Substitutions in an antibody Fv directed at a Paenibacillus hydrogenase maturation factor

Target sequence: MEQFTINLNQIGGAYQQGDWEHIDAIYKRARARITQGSPVVLYRDTANGSFITVRVYEQLSELEEWIQHMEEEYGLTEPYLL

Starting Fv: VH: QVQLQESGPGLVKPSETLSLTCTVSGGSISSSNIRWGWIRQPPGKGLEWIGSIQSNGITLYNPSLKSRVTISVDTSKNQFSLKMNSMTAADTAVYYCARAHYEEVPGRPGRKRVADMYWGQGTLVTVSS VL: QSALTQPPSVSGAPGQRVAISCTGSSALIGPGNYVHWYQQLPRTAPKLLIYGNSNRPSGVPDRFSGSQSGTSASLVITGLQPEDEADYFCQSTDRNLRAKVFGTGTKVTVL

Predicted structure:
Amino acid sequence: MEQFTINLNQIGGAYQQGDWEHIDAIYKRARARITQGSPVVLYRDTANGSFITVRVYEQLSELEEWIQHMEEEYGLTEPYLL
Amino acid sequence: QVQLQESGPGLVKPSETLSLTCTVSGGSISSSNIRWGWIRQPPGKGLEWIGSIQSNGITLYNPSLKSRVTISVDTSKNQFSLKMNSMTAADTAVYYCARAHYEEVPGRPGRKRVADMYWGQGTLVTVSS
Amino acid sequence: QSALTQPPSVSGAPGQRVAISCTGSSALIGPGNYVHWYQQLPRTAPKLLIYGNSNRPSGVPDRFSGSQSGTSASLVITGLQPEDEADYFCQSTDRNLRAKVFGTGTKVTVL
Repeated sequence: MEQFTINLNQIGGAYQQGDWEHIDAIYKRARARITQGSPVVLYRDTANGSFITVRVYEQLSELEEWIQHMEEEYGLTEPYLL
Repeated sequence: QVQLQESGPGLVKPSETLSLTCTVSGGSISSSNIRWGWIRQPPGKGLEWIGSIQSNGITLYNPSLKSRVTISVDTSKNQFSLKMNSMTAADTAVYYCARAHYEEVPGRPGRKRVADMYWGQGTLVTVSS
Repeated sequence: QSALTQPPSVSGAPGQRVAISCTGSSALIGPGNYVHWYQQLPRTAPKLLIYGNSNRPSGVPDRFSGSQSGTSASLVITGLQPEDEADYFCQSTDRNLRAKVFGTGTKVTVL
């Protein structure tokens, strides 16, 4: 089964730019693929042009926990006032 | 005790760029678990969040203002700044800087709660020809 | 733009109870999407009064309390004092826009 991939560098850049439509589309597709039984692979680029697998998510709960962490890091949920 | 002081011009011409600085005393701008923000209030009206920055450079902007706002940190001066392009009369307001400090919830690693929040006294910026 | 709606004004005599409502869409107020309250005394900066619906920061008297139900939040002041005459603002995060949003504000008058 073809795996769904998320580039951590690219999604971090989308948060910095406030490209919420892009971010939400990525998350919607990732949720759909994991619900269909496909793993979701989070990877990042390296300086020499290769990539490193950071995490593989096989359960929706694991993916949702990571999404929550990303939203918290950027202050979009509790408890952040600013 | 941490104190915040806004500084910058009180008068800006239409279409020009506003540049404000918030000077932090009694604490370091590089401290972790702190968010630094800008909020404005048109005279006699309500509050509007402009955006925030963390010491690691992560920024958030109000989507309605994002195309013309930049928030940055100067650690050597213990300051953070607001630049807002293309000013109009609608941007006339008191501009506040603010600091929100968060701490880990005891017994809950990774969970945060609000420890405190400080605001500067505010600076009036008038946009007029 | 999302809106958090508050009554423009409320009033009470010293010692009385006043309540301030804050209402918004489910993107603004709901389970896991908390409301914060600020007090702004005349000609001063706002100060944090309540966070996370109901938590009081150190130094805030227990006559101030907050609550949330459905898409509405409430700030209650009991034992109203003359120094409570101020503007009060609610705040939350719009989950769709990823923006911090302040309410329209309520002026409390002590009679």

The site comprises the target's C-terminal stretch, Glu71 to Leu82, and a neighbouring patch around Trp20 and Asp24. Binder residues carry H: (heavy) or L: (light) and are numbered sequentially along each chain; target residues have no prefix. All structures and binding effects here are predicted by computation, not measured in a laboratory. Each mutant is made from, and compared with, the running best, initially the starting Fv.

1. H:Ile58→Phe/L:Lys100→Arg. The isoleucine rests on Tyr74; the lysine hydrogen-bonds to the Gly75 and Tyr80 backbone and lies against Leu81 and Leu82. The mutant scores about level and is not kept. In a shifted pose, H:Phe58 has no stable partner, while L:Arg100 pairs with Glu78 and binds the Leu82 backbone. Gains and losses apparently cancel.

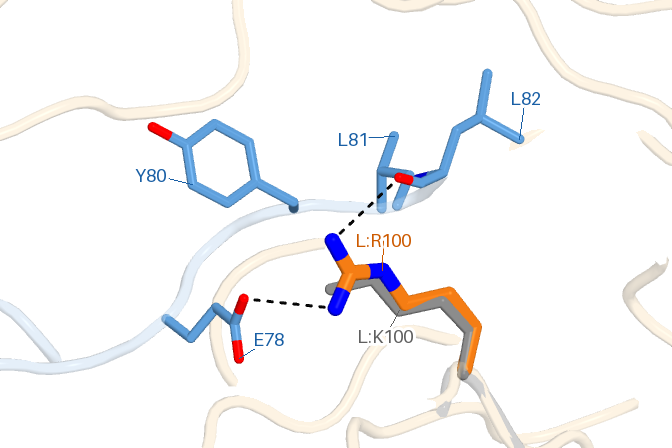
L:Lys100→Arg near Glu78, Tyr80, Leu81 and Leu82, with the old side chain gray, the new one orange and target residues blue. Each close-up shows one of several predicted models, with close polar atoms joined by dashes; the discussion ignores those that don't recur across predictions.

2. H:Trp36→Leu/H:Gln54→Asn. These residues only graze Leu82 and Glu73, respectively. Scoring above the starting Fv, this mutant becomes the running best. H:Leu36 remains marginal, but H:Asn54 hydrogen-bonds to the Glu73 backbone. The shorter amide may fit better, although neither substitution is tested alone.

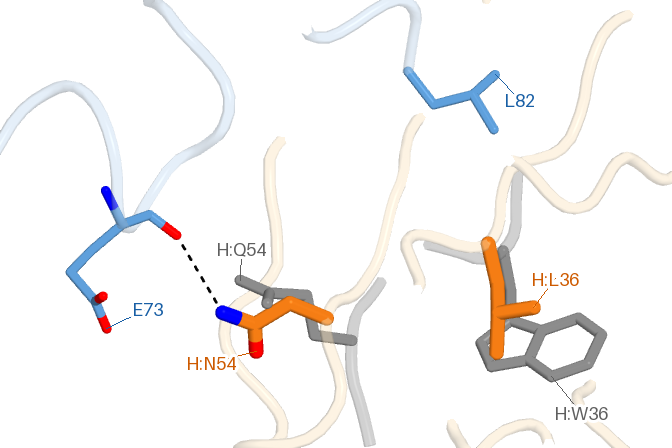
H:Gln54→Asn and H:Trp36→Leu with Glu73 and Leu82.

3. H:Arg111→Ser/L:Lys100→Gln. The arginine now has no lasting contact, while the lysine still holds Gly75, Tyr80, Leu81 and Leu82. The result falls far below the running best. No reliable pose emerges, so the effects of the two lost positive charges cannot be separated.

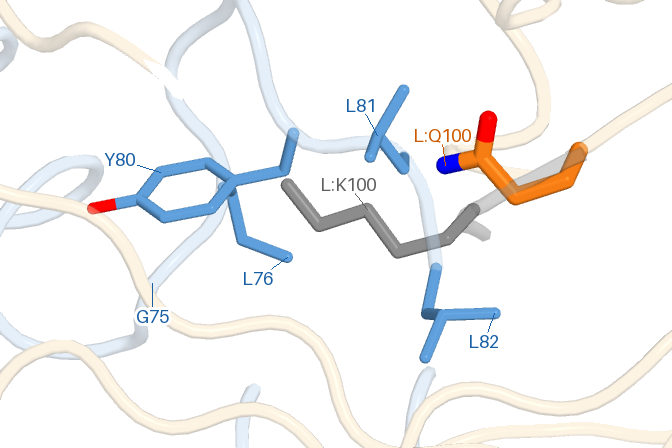
L:Lys100→Gln near Gly75, Tyr80, Leu81 and Leu82.

4. H:Ile58→Tyr/H:Arg108→Lys. The isoleucine sits against Glu73 and Tyr74, and the arginine has no regular partner. The pair scores above the running best and is carried forward. H:Tyr58 covers the same residues, H:Lys108 stays free, and H:Asn54 gains a hydrogen bond to Glu73. A broader ring against the helix end may help, but its share is not isolated.

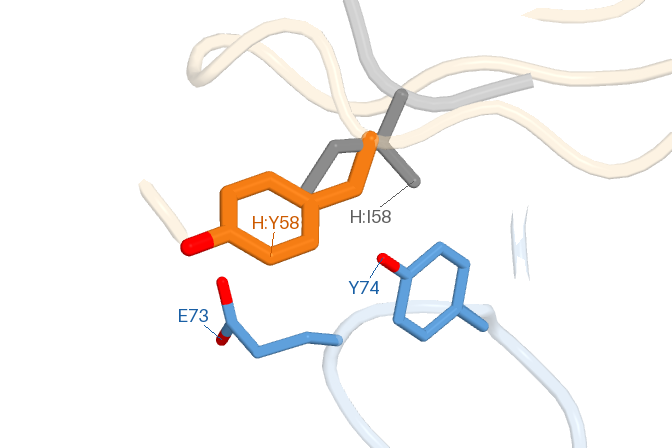
H:Ile58→Tyr beside Glu73 and Tyr74.

5. H:Asn56→Tyr/H:Ala100→Gly. The asparagine brushes Glu73, and the alanine contacts Leu82. This mutant scores far below the running best and cannot be placed with confidence. Glycine may leave a gap beside Leu82, or tyrosine may crowd Glu73.

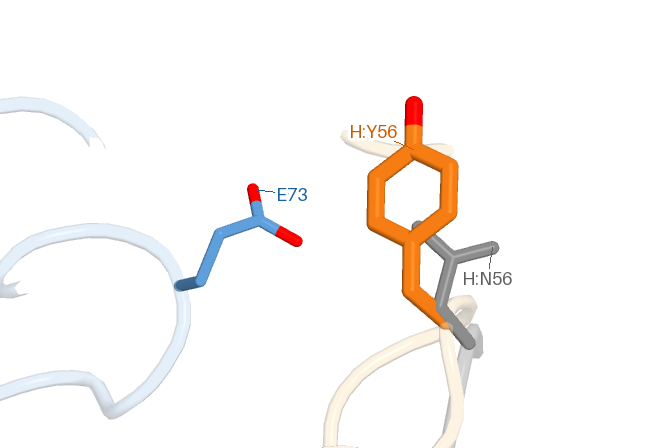
H:Asn56→Tyr near Glu73.

6. H:Ser52→Tyr. This small CDR-H2 residue lies against Leu82. Its replacement scores far below the running best, with no dependable pose. The pocket for the terminal leucine probably has no room for a ring here.

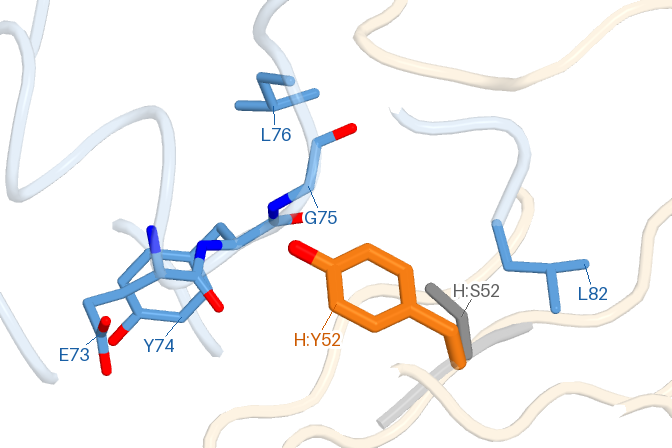
H:Ser52→Tyr near Glu73, Tyr74, Gly75, Leu76 and Leu82.

7. H:Gly37→Asn/H:Thr59→Asn. The glycine just reaches Leu82, and the threonine skims Gln16 and Tyr74. The mutant comes in below the running best. H:Asn37 now meets Leu82 and H:Asn59 meets Gln16, but Leu82 loses H:Arg35, H:Ser52 and H:Ala100. The added side chain at H:37 may push the leucine from its seat.

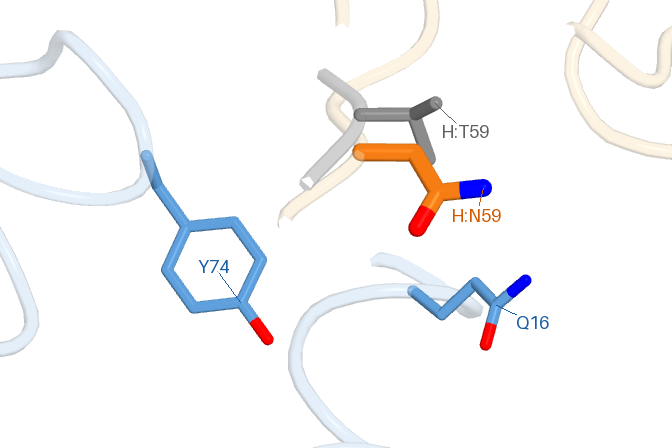
H:Thr59→Asn with Gln16 and Tyr74.

8. H:Gly37→Asp/H:Ser52→Phe/H:Tyr58→Met/L:Leu97→Phe. The first two residues border Leu82, the tyrosine covers Glu73 and Tyr74, and the leucine's backbone hydrogen-bonds to Trp20. The combination scores far below the running best and yields no trustworthy pose. Crowding at H:52 would agree with mutant 6, though any of the four could contribute.

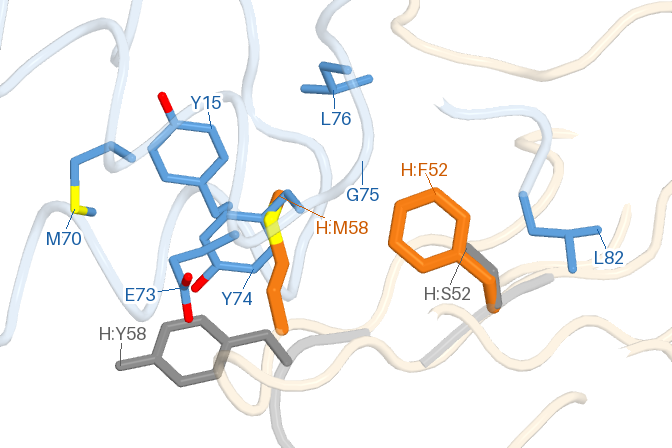
H:Tyr58→Met and H:Ser52→Phe near Glu73, Tyr74 and Leu82.

9. H:Tyr102→Phe. This CDR-H3 tyrosine lies on Pro79 and Tyr80 and hydrogen-bonds to the Leu81 backbone. Without its hydroxyl, the design scores far below the running best. The ring still contacts Pro79, Tyr80 and Leu81, but the hydrogen bond is gone. That bond probably anchors the tail, whose extended backbone needs polar partners.

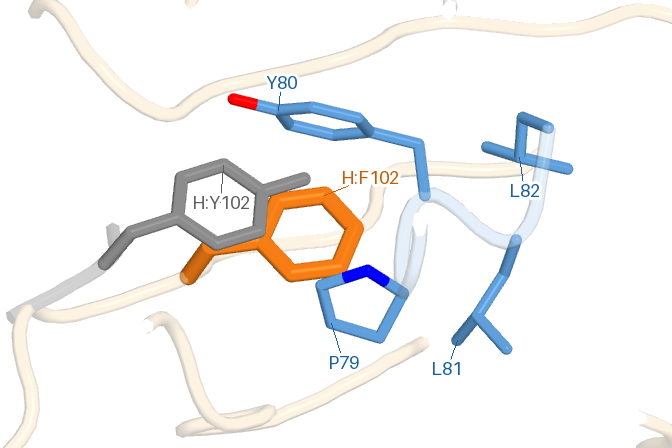
H:Tyr102→Phe with Pro79, Tyr80, Leu81 and Leu82.

10. H:Thr59→Tyr/L:Arg98→Thr. The threonine is peripheral to Gln16 and Tyr74; the arginine rests on Trp20 and Leu76 and forms a salt bridge with Asp24. The mutant lands far below the running best, without a credible pose. Threonine lacks arginine's reach and charge, a plausible cause, although bulk at H:59 may also matter.

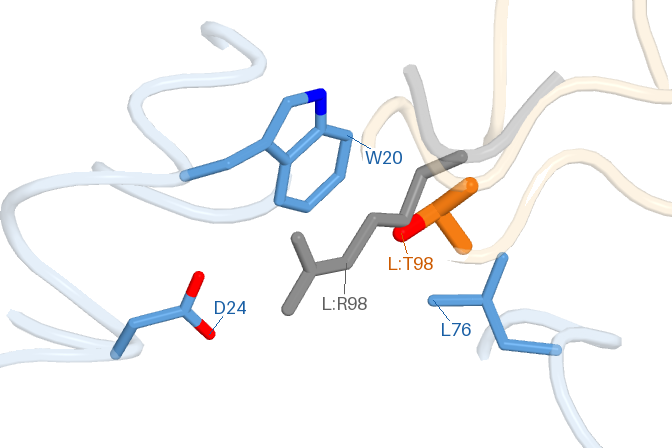
L:Arg98→Thr near Trp20, Asp24 and Leu76.

11. H:Arg35→Lys. The CDR-H1 arginine hydrogen-bonds to the backbone of Glu73, Tyr74 and Leu82 and touches Tyr74, Gly75, Tyr80 and Leu82. Lysine scores below it. H:Lys35 binds the Gly75 and Leu82 backbone but releases Glu73 and Tyr74. In this setting, an amine seems to span the helix end and tail less well than a guanidinium group.

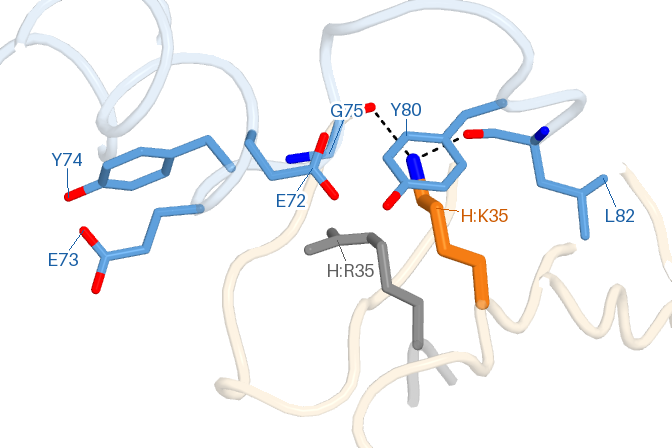
H:Arg35→Lys with Glu73, Tyr74, Gly75, Tyr80 and Leu82.

12. H:Ser52→Leu/H:Thr59→Asp/H:Tyr102→Trp/L:Arg98→Gln. The original residues respectively contact Leu82, skim Gln16 and Tyr74, hold Pro79 to Leu81, and engage Trp20, Asp24 and Leu76. The mutant scores far below the running best, and its pose is unresolved. It combines pocket crowding with loss of a hydroxyl and a charge, so no single cause can be assigned.

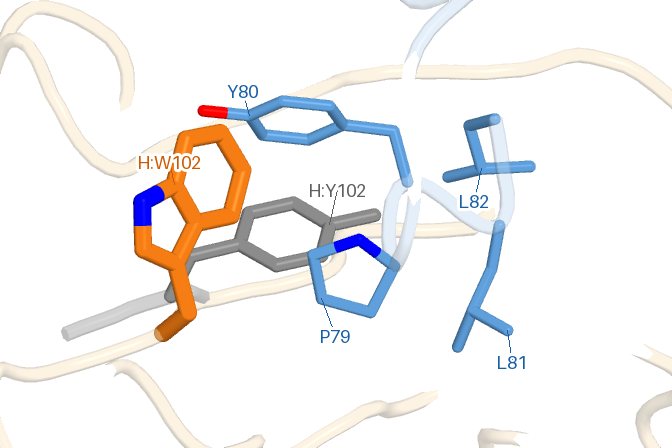
H:Tyr102→Trp near Pro79, Tyr80, Leu81 and Leu82.

13. H:Asn56→Lys. The asparagine makes only glancing contact with Glu73. Lysine scores above the running best and is retained. It forms a salt bridge with Glu73 while the other contacts hold, suggesting that a long, positive side chain suits this acidic helix end.

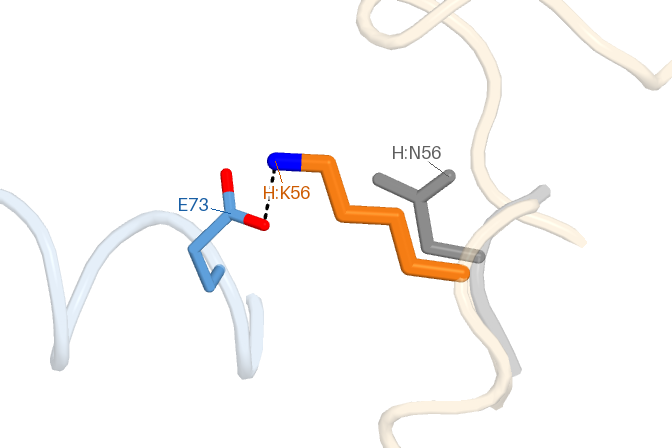
H:Asn56→Lys beside Glu73.

14. H:Arg35→Lys, now alongside H:Lys56. The arginine still binds the Glu73, Tyr74 and Leu82 backbone. The substitution again scores below the running best. As in mutant 11, lysine gives up Glu73 and Tyr74, and the nearby salt bridge evidently does not compensate.

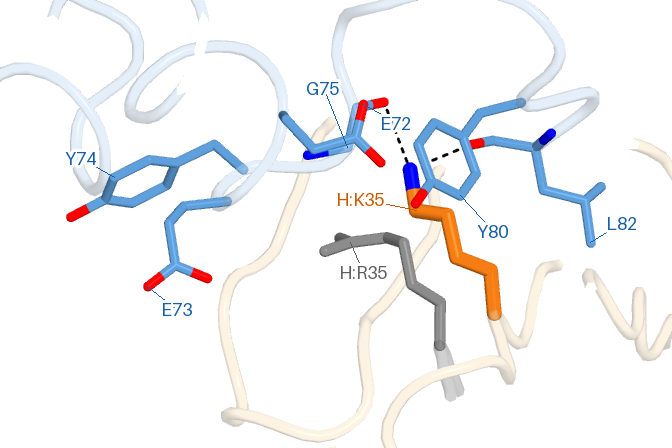
H:Arg35→Lys with Glu73, Tyr74, Gly75, Tyr80 and Leu82.

15. H:Arg35→Lys/H:Val114→Ser/L:Asn96→Ser/L:Lys100→Gln. The arginine links the helix end to Leu82, the valine contacts Pro79 and Leu81, the asparagine grazes Trp20, and the lysine holds Gly75 and Tyr80 to Leu82. Together the substitutions score above the running best, and all four are kept. The pose shifts: H:Lys35 binds the Gly75 backbone, L:Gln100 binds that of Tyr80, and both touch Leu82. Neither serine makes firm contact, but H:Ala100 gains Leu81 and H:Tyr102 gains Thr77. Because H:Lys35 and L:Gln100 each appeared in lower-scoring mutants, the benefit probably depends on the combination and its new pose.

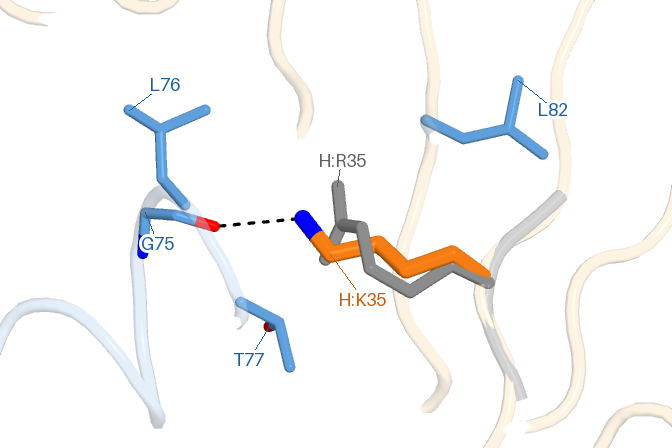
H:Arg35→Lys with Gly75, Leu76, Thr77 and Leu82.

16. H:Tyr58→Phe/L:Gln100→Arg. The tyrosine now rests on Gln16 and Tyr74; the glutamine binds the Tyr80 backbone and touches Leu82. This pair scores far below the running best. H:Phe58 keeps its partners, and L:Arg100 lies along Tyr80 to Leu82, moving its hydrogen bond to Leu82. The H:Lys35 bond to Gly75 and a salt bridge from H:Arg113 to Glu72 disappear. The same two residues were tolerated in mutant 1, so the penalty seems specific to this background.

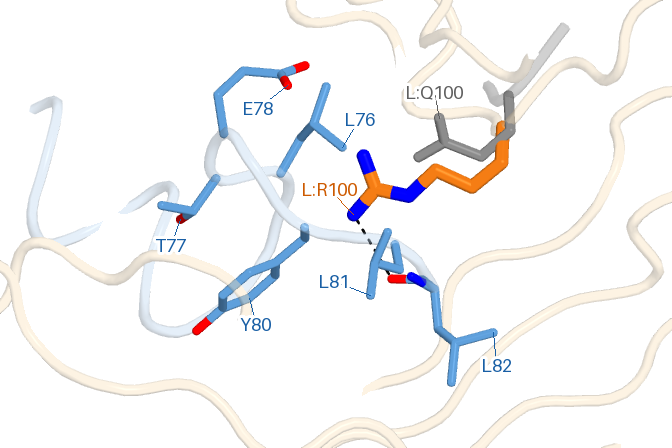
L:Gln100→Arg near Tyr80, Leu81 and Leu82.

17. H:Arg111→Ser. This CDR-H3 arginine has no persistent target contact. The mutant scores on a par with the running best, which stands. Serine is equally unengaged, so the charge appears dispensable here; this change alone is unlikely to explain mutant 3, though the backgrounds differ.

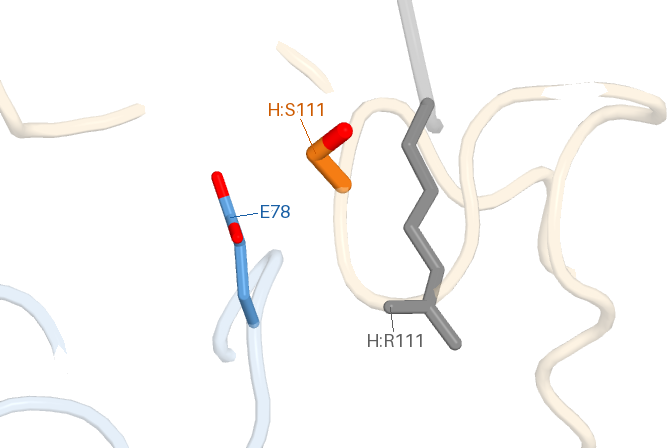
H:Arg111→Ser near Glu78.

18. H:Gly37→Ile/L:Tyr34→Val/L:His36→Phe/L:Thr93→Phe. The glycine borders Leu82. The tyrosine hydrogen-bonds to Glu78, the histidine to the Pro79 backbone and the threonine to the Tyr80 backbone, each also lying against the tail. The mutant scores far below the running best, with no convincing pose. Loss of these polar groups, crowding around Leu82, or both may be responsible.

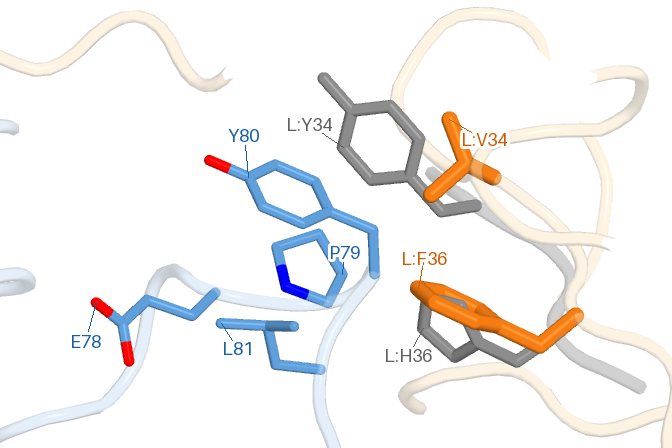
L:His36→Phe and L:Tyr34→Val near Glu78, Pro79, Tyr80 and Leu81.

The overall best is mutant 15, which also carries the substitutions of mutants 2, 4 and 13. It scores far above the starting Fv, and its predicted interface is confident.

Final Fv: VH: QVQLQESGPGLVKPSETLSLTCTVSGGSISSSNIKLGWIRQPPGKGLEWIGSINSKGYTLYNPSLKSRVTISVDTSKNQFSLKMNSMTAADTAVYYCARAHYEEVPGKPGRKRSADMYWGQGTLVTVSS VL: QSALTQPPSVSGAPGQRVAISCTGSSALIGPGNYVHWYQQLPRTAPKLLIYGNSNRPSGVPDRFSGSQSGTSASLVITGLQPEDEADYFCQSTDRSLRAQVFGTGTKVTVL

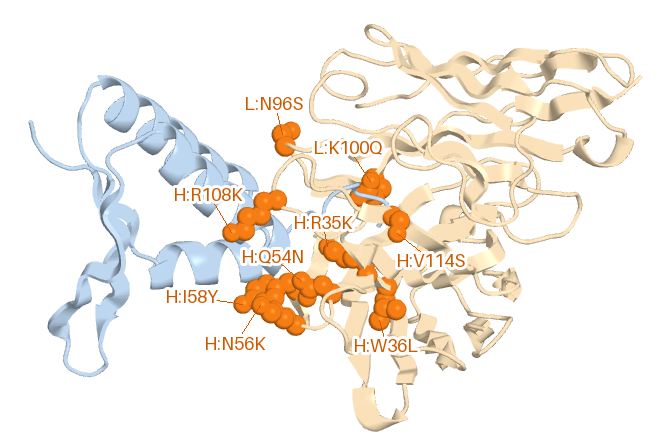
The final complex, with the target pale blue, the binder pale orange and side chains that differ from the start as orange spheres.

The predictions favor a binder that encloses Leu81 and Leu82 while hydrogen-bonding to the tail's backbone. The clearest requirement is the hydroxyl-bearing ring of H:Tyr102, supported by polar groups at L:Tyr34, L:His36, L:Gln91 and L:Thr93. Around Leu82, small residues are preferred: H:Gly37, H:Ser52 and H:Ala100. The target's acidic residues suit long, positive side chains, with H:Lys56 at Glu73, H:Arg113 at Glu72, and L:Arg98 reaching Asp24 and Glu71 while resting on Trp20 and Leu76. H:Asn54 and H:Tyr58 cover the helix end at Glu73 and Tyr74.

The models argue against bulk in the Leu82 pocket, against replacing the tail's hydrogen-bond partners with purely hydrophobic residues and, less directly, against removing L:Arg98. Choices at H:35 and L:100 depend on context: H:35 favors arginine in the earlier pose, and lysine there and glutamine at L:100 are favored only as part of the combination that shifts it.